The target was a bacterial RCK C-terminal domain-containing protein.

Target sequence: MDYLELSPDISIVEMRAPKRYIGQSLAQADLRQKYGLTVIAVRRQDEMIINPPAEFVIEPGDELIVIGAMEGAEQLSE

Starting nanobody, numbered sequentially along its chain: QVQLVESGGGLVQAGGSLRLSCAASGNTFLLYIMGWYRQTPGSQRELVATIIMVAGREAGNTNYVDSVKGRFTISGDNAKNTVYLQMSSLKPEDTAVYYCNLNYYNEDTGDLDEYWGQGTQVTVSS

Structure prediction before any mutation:
């Protein structure tokens, strides 16, 4: 899990999509409500998908690029 | 209100170079994701290059579509809220309208707010 601190309360974190969310859309995963995180991009293989829509379905091997508090990102990653 | 002003397009012979620029007007934001997309008639816009721009930090973390790697370079000037696309070794297949795209993180809503430029034509003659 890689991260970049933007401010004391906000970091950008790149992480492997958790197995429990594979097959769910971003709307179904609802990472903002659950963890206070906004998905800003998804890296799929070598392709970057910026600002993916709510209907975007998470697939195996996806890396999520999220922004929010580091505590939320740690909870999401387990 | 954010506005994007693009420049630098034009006609160039194959093997030549062009530099596109895109300046974002508005307030300074914590994070911008800026980039370039291109489109030919009858096709969807495709990503060319992106860069993450963070207030007070050197711009970095770039991404490119495979067809332009080694030929195009995206860079940013955080002081001017401006991104550049240096295009080298241009090929006729690079001919397209190039659009600047901006997504900024809105701290009040937690959403990304998206903006597009008007597009600038790049034409590469054989």
């Amino acid at each position: 899990m890689d991260y970049l601190e933007l401010s004391p309360d906000i970091s950008i974190v790149e992480m492997r999509a958790p197995k429990r969310y594979i097959g769910q859309s971003l709307a179904q995963a609802d990472l903002r409500q659950k963890y206070g995180l906004t998905v800003i991009a998804v890296r799929r293989q070598d392709e970057m998908i910026i600002n993916p829509p709510a209907e975007f379905v998470i697939e195996p091997g996806d890396e999520l690029i999220v922004i929010g508090a580091m505590e939320g990102a740690e909870q999401l990653s387990e | 209100q954010v506005q994007l002003v693009e420049s630098g397009g034009g006609l160039v012979q194959a093997g030549g170079s062009l530099r596109l620029s895109c300046a974002a007007s508005g307030n300074t934001f914590l994070l911008y994701i800026m980039g370039w997309y291109r489109q030919t008639p009858g096709s969807q816009r495709e990503l060319v290059a992106t860069i993450i721009m963070v207030a007070g930090r050197e711009a970095g973390n770039t991404n490119y579509v495979d067809s332009v790697k080694g030929r195009f370079t995206i860079s940013g000037d955080n002081a001017k809220n401006t991104v550049y696309l240096q295009m080298s070794s241009l090929k006729p297949e690079d001919t397209a309208v190039y659009y600047c795209n901006l997504n900024y993180y809105n701290e009040d809503t937690g959403d990304l707010d998206e903006y597009w430029g008007q597009g600038t034509q790049v034409t590469v003659s054989s």

All structures and outcomes here came from computer prediction, with nothing measured in a laboratory.

## Trial 1: Positions 55, 103 and 111

Ala55Arg in the binder's CDR2, with Asn103Gln and Asp111Gly in CDR3, had a strongly negative predicted effect. Ala55 had made no lasting contact, Asn103 had hydrogen-bonded to target Asn51, and Asp111 had formed a salt bridge with target Arg32. The variant could not be placed reliably on the target, and no single change could be blamed.

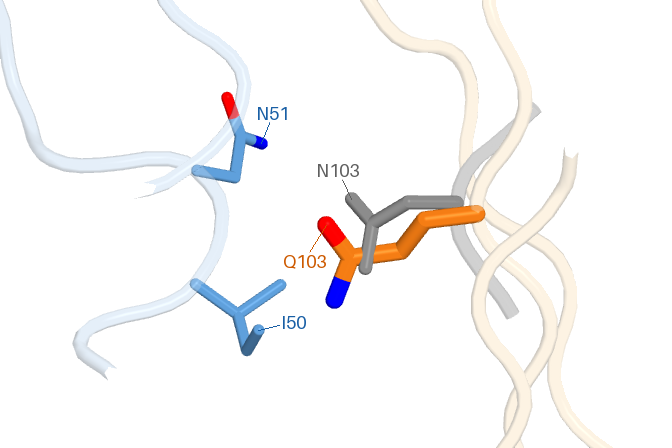
Asn103Gln near target Ile50 and Asn51, with the old side chain gray, the new one orange and the target's residues blue. Only one of the repeated predictions is pictured each time, with dashes for its possible hydrogen bonds; the text counts only contacts that most of the models share.

## Trial 2: Position 34

With Met34Val in CDR1, the nanobody was expected to be a stronger binder, and it became the running best. Neither side chain touched the target consistently, so contacts did not explain the gain. Valine may have helped indirectly, by supporting the neighbouring loop.

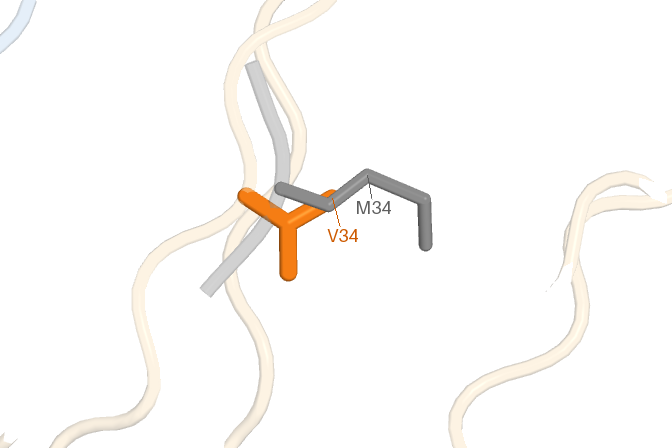
Met34Val, with no target residue near enough to be drawn.

## Trial 3: Positions 30, 105 and 114

The predicted effect of Leu30Met, Tyr105Val and Glu114Leu was sharply negative. Binder Leu30 had rested against target Leu6 and Ile10, and Tyr105 against target Ile67, while Glu114 only grazed target Asn51. No dependable complex emerged, perhaps because two hydrophobic contact residues had been reshaped at once.

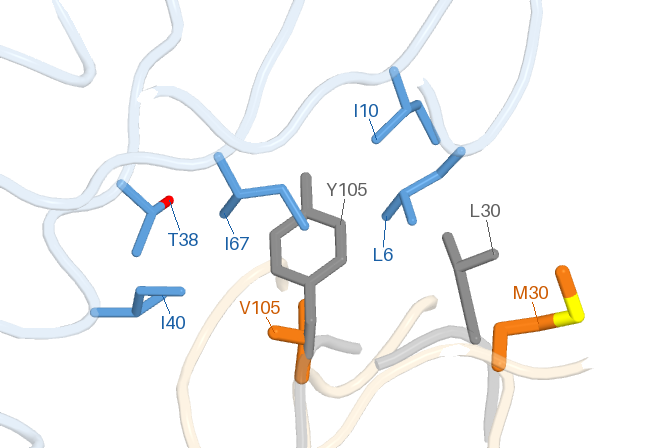
Tyr105Val and Leu30Met among target Leu6, Ile10, Thr38, Ile40 and Ile67.

## Trial 4: Positions 33, 50 and 114

Ile33Trp, Thr50Glu and Glu114His gave what was expected to be a much weaker binder. Trp33 kept the isoleucine's contacts with target Ile40 and Ile50 and added Asn51. Glu50 lay against target Ile50, as the threonine had, and His114 stayed marginal.

Elsewhere, binder Leu31 and Leu112 gained target Ile67 and Thr38 respectively, but Leu31 and Val54 left target Leu6, and Arg57 lost its hydrogen bond to the backbone of target Glu5. The bulky indole may have displaced the binder, or the carboxylate may have been costly beside a nonpolar side chain.

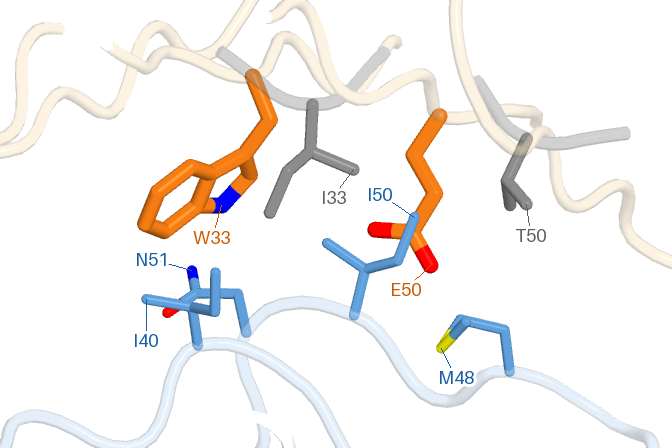
Ile33Trp and Thr50Glu beside target Ile40, Met48, Ile50 and Asn51.

## Trial 5: Position 103

For Asn103Gln alone, the predicted effect was positive, and the change joined the running best. Glutamine kept the hydrogen bond to target Asn51 without asparagine's close packing there. Binder Leu31 traded target Leu6 for Ile67, Ile52 reached target Ile50, and Ile33 took over from Leu112 against target Asn51. The extra methylene may have preserved the polar link while letting the hydrophobic residues settle better.

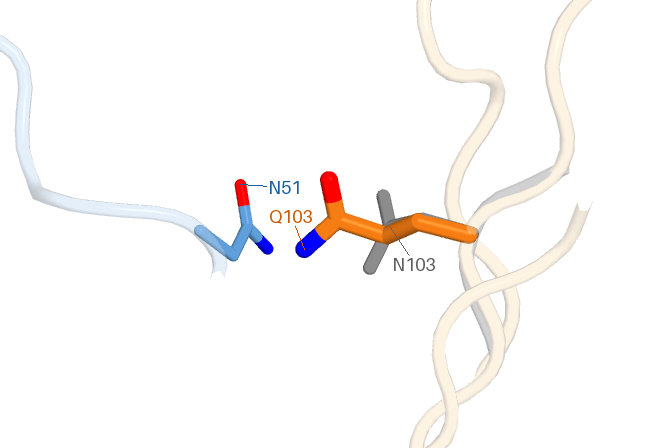
Asn103Gln at target Asn51, with the old binder superposed on the new pose.

## Trial 6: Positions 33, 57 and 105

Combining Ile33Val, Arg57Ile and Tyr105Leu was expected to make a far weaker binder. Ile33 had contacted target Ile40, Ile50 and Asn51, Arg57 had lain along target Leu4, and Tyr105 had covered target Ile10 and Ile67. The variant's placement was uncertain, possibly because the shorter side chains no longer filled the interface.

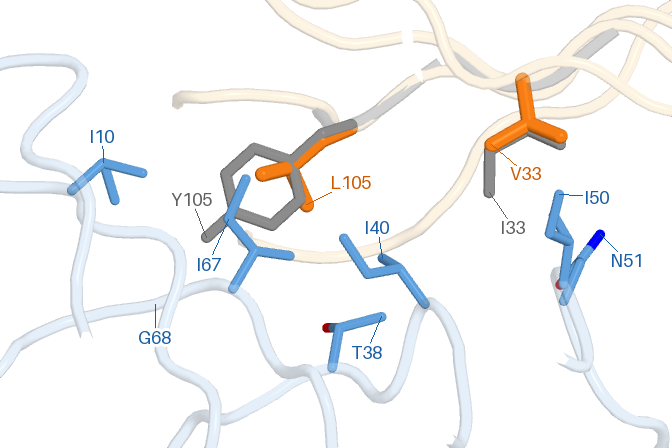
Tyr105Leu and Ile33Val, superposed on the earlier pose near target Ile10, Ile40, Ile50 and Ile67.

## Trial 7: Positions 31, 103 and 111

Leu31Phe, Gln103Phe and Asp111Arg together had a large negative predicted effect. Binder Leu31 had nestled among target Ile12, Ile40 and Ile67, Gln103 had bonded to target Asn51, and Asp111 had by now only brushed target Arg32. With no reliable complex, the causes remained conjecture: crowding at 31, a lost hydrogen bond at 103, or repulsion between arginines.

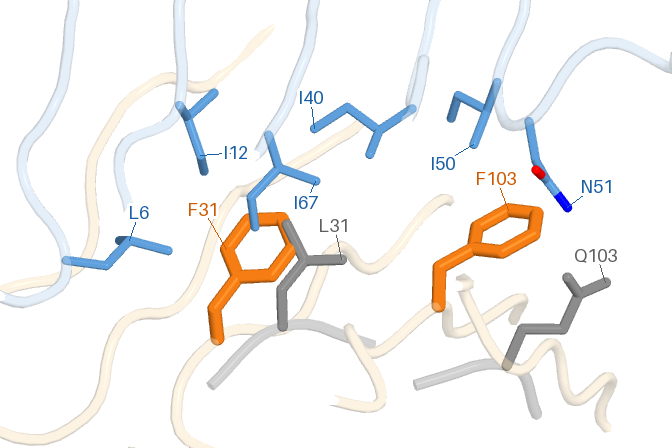
Leu31Phe and Gln103Phe near target Ile12, Ile40, Asn51 and Ile67.

## Trial 8: Position 105

Tyr105Val by itself was expected to yield a much weaker binder. The tyrosine had spanned target Ile10 and Ile67, and without it no convincing binding arrangement was found. Valine was probably too small to replace the ring, which could also account for trial 3.

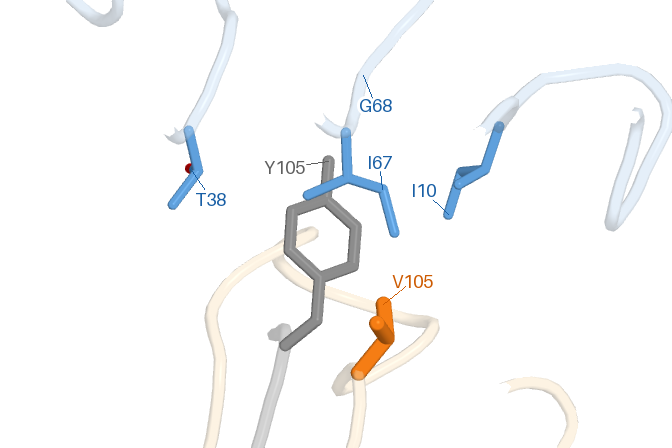
Tyr105Val facing target Ile10, Thr38, Ile67 and Gly68.

## Trial 9: Positions 33, 52 and 110

The predicted effect was strongly negative for Ile33Trp, Ile52Tyr and Gly110Asp. Both binder isoleucines had touched target Ile50, and the backbone of Gly110 had hydrogen-bonded to target Arg32 and Thr38. The variant found no trustworthy fit. Two large rings may have overfilled the space around target Ile50, although the aspartate could not be excluded as a cause.

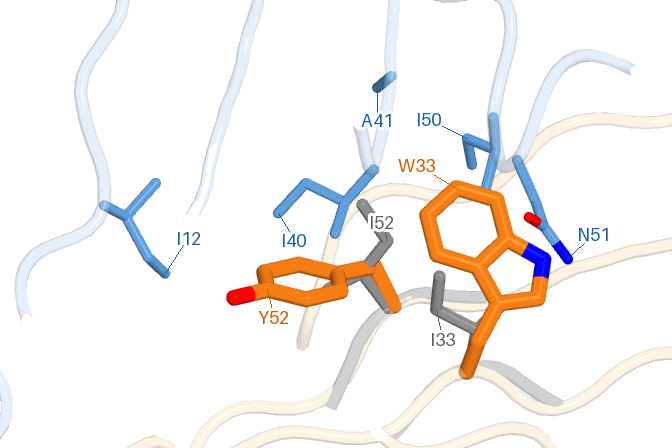
Ile33Trp and Ile52Tyr, superposed on the earlier pose near target Ile40, Ile50 and Asn51.

## Trial 10: Position 109

Thr109Arg in CDR3 had an essentially neutral predicted effect and was not kept. The threonine had skimmed target Arg32, and the arginine made no persistent contact. Binder Glu107 replaced Leu30 against target Ile10. The side chain at 109 appeared to contribute little.

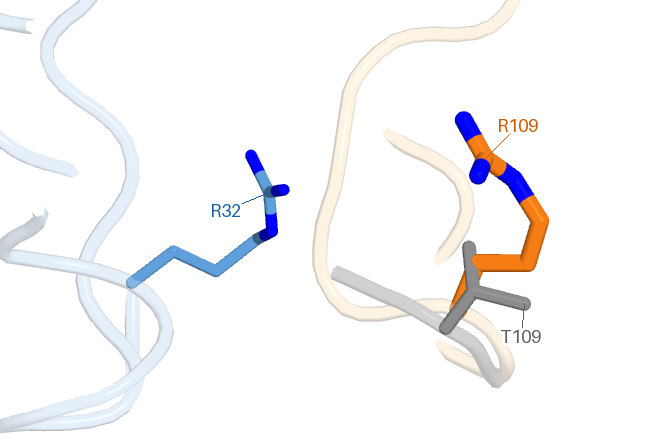
Thr109Arg near target Arg32.

## Trial 11: Position 57

After Arg57Lys in CDR2, the nanobody was expected to be neither a stronger nor a weaker binder, so arginine stayed. Both residues leaned on target Leu4, suggesting that their long aliphatic stems served equally well.

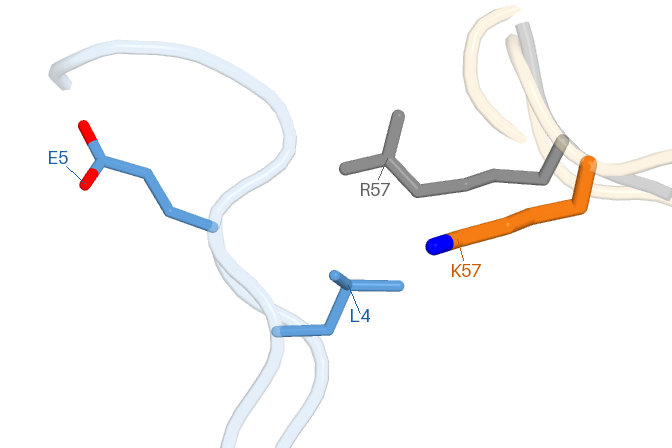
Arg57Lys beside target Leu4 and Glu5.

## Trial 12: Positions 103, 108 and 109

Gln103Asn, Asp108Glu and Thr109Ala had a negative predicted effect. Asn103 retained the hydrogen bond to target Asn51 and pressed against it and target Ile50. Position 108 remained uninvolved, and Ala109 lost the slight contact with target Arg32.

The rearrangement of trial 5 was reversed, with binder Leu31 returning from target Ile67 to Leu6 and Ile52 leaving target Ile50. That made the shorter amide the likeliest cause, though it was not changed alone.

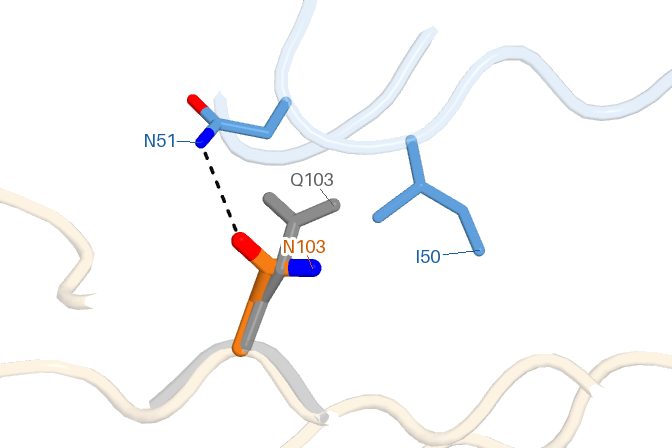
Gln103Asn near target Ile50 and Asn51, with the old binder superposed on the new pose.

## Trial 13: Position 105

The Tyr105Ile variant was expected to be a far weaker binder. Removing the ring from target Ile10 and Ile67 again left the complex ill-defined. Valine, leucine and isoleucine had now all fared badly here, leucine alongside other changes, so hydrophobicity alone seemed insufficient. Tyrosine's reach or flat face probably mattered.

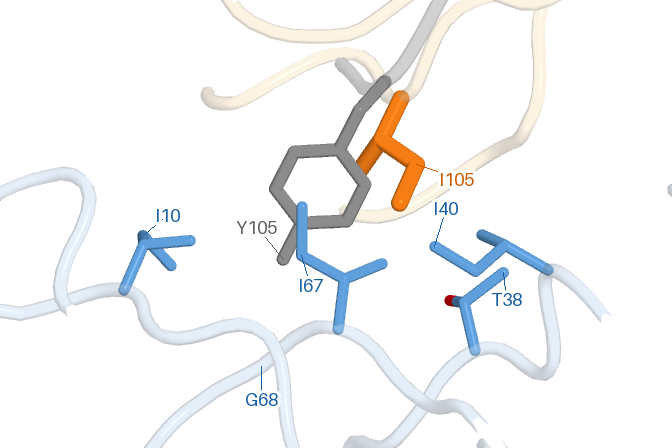
Tyr105Ile, superposed on the earlier pose near target Ile10, Thr38 and Ile67.

## Trial 14: Positions 52, 110 and 111

With Ile52Met, Gly110Leu and Asp111Gly, the predicted effect was positive, and all three entered the running best. Met52 kept target Ile50 and extended to Ile40. Leu110 retained the backbone hydrogen bond to target Thr38 and lost the one to Arg32, but laid its side chain against target Arg32 and Gly36. Gly111 only grazed target Arg32 and Thr38, replacing an aspartate that had been similarly peripheral. Added nonpolar contact plausibly explained the gain, but credit could not be divided.

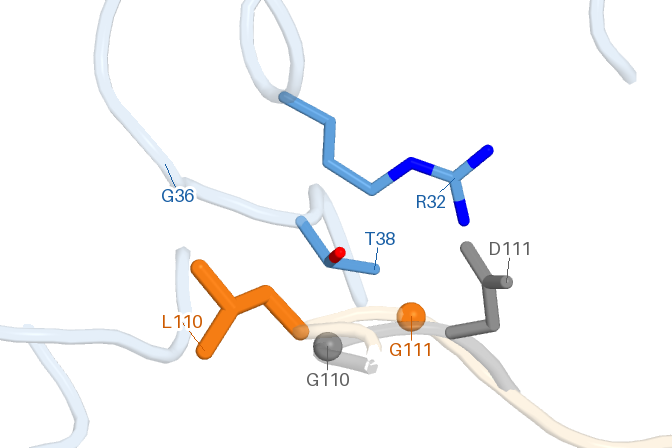
Gly110Leu and Asp111Gly beside target Arg32, Gly36 and Thr38.

## Trial 15: Positions 31, 33 and 112

A much weaker binder was expected from Leu31Tyr, Ile33Lys and Leu112Thr. Leu31 had sat among target Ile12, Ile40 and Ile67, Ile33 against target Ile50 and Asn51, and Leu112 against target Thr38. No credible complex was obtained. Putting polar or charged groups into these largely hydrophobic contacts would probably have carried a desolvation cost.

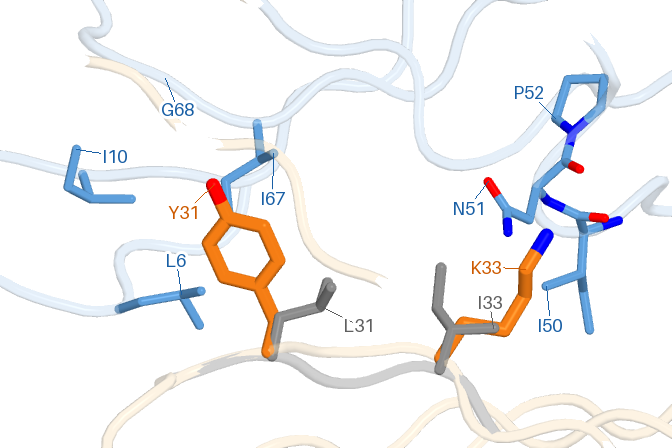
Leu31Tyr and Ile33Lys, superposed on the earlier pose near target Leu6, Ile10, Ile50, Asn51 and Ile67.

## Trial 16: Positions 52, 57 and 111

Met52Ile, Arg57Gly and Gly111Asp were negative in their predicted effect. Ile52 held target Ile50 but gave up Ile40, Gly57 no longer reached target Leu4, and binder Val54 lost target Ile12. Asp111 formed a salt bridge with target Arg32, which apparently did not compensate for the lost packing.

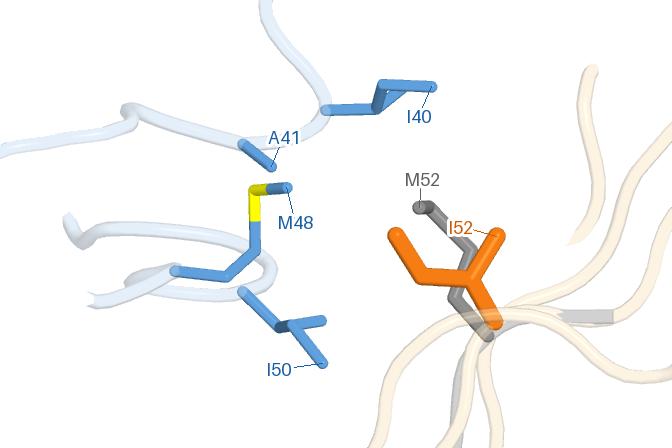
Met52Ile near target Ile40, Ala41, Met48 and Ile50.

## What the predictions favored

The best design overall came from trial 14 and carried Met34Val, Ile52Met, Asn103Gln, Gly110Leu and Asp111Gly. Its interface was modelled with confidence, and it was expected to be a much stronger binder than the starting nanobody.

Final sequence: QVQLVESGGGLVQAGGSLRLSCAASGNTFLLYIVGWYRQTPGSQRELVATIMMVAGREAGNTNYVDSVKGRFTISGDNAKNTVYLQMSSLKPEDTAVYYCNLQYYNEDTLGLDEYWGQGTQVTVSS

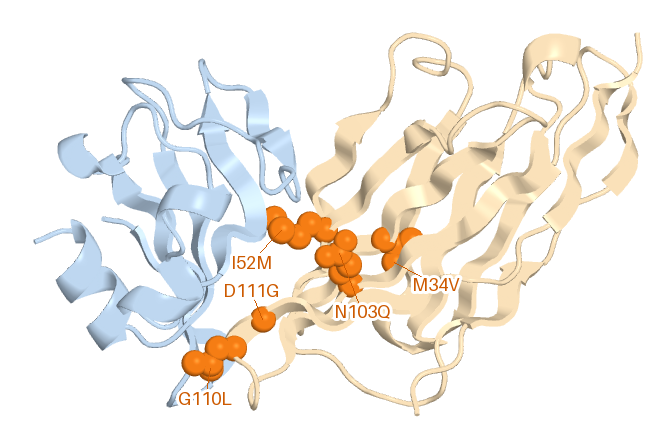
The final complex, with the target pale blue, the binder pale orange and side chains that differ from the start as orange spheres.

The predictions favored close coverage of the target's hydrophobic strands. Binder Tyr105, over target Ile10 and Ile67, had the clearest support. Aliphatic residues supplied much of the rest: Leu30 and Val54 at target Leu6, Leu31 among target Ile12, Ile40 and Ile67, and Ile33 and Met52 around target Ile50. Arginine or lysine at 57 suited target Leu4, and valine was preferred to methionine at the noncontacting position 34.

Among polar contacts, the favored design used Gln103 to bond to target Asn51, framework Asn63 to bond to the backbone of target Met48 and Ile50, and the backbone of Leu110 to bond to target Thr38. A salt bridge to target Arg32 appeared dispensable.

The predictions argued most directly against replacing Tyr105 with a branched aliphatic residue. With less certainty, because these changes came only in combinations, they also disfavored aromatic rings at binder positions 31, 33 and 52, and charges at 33 and 50.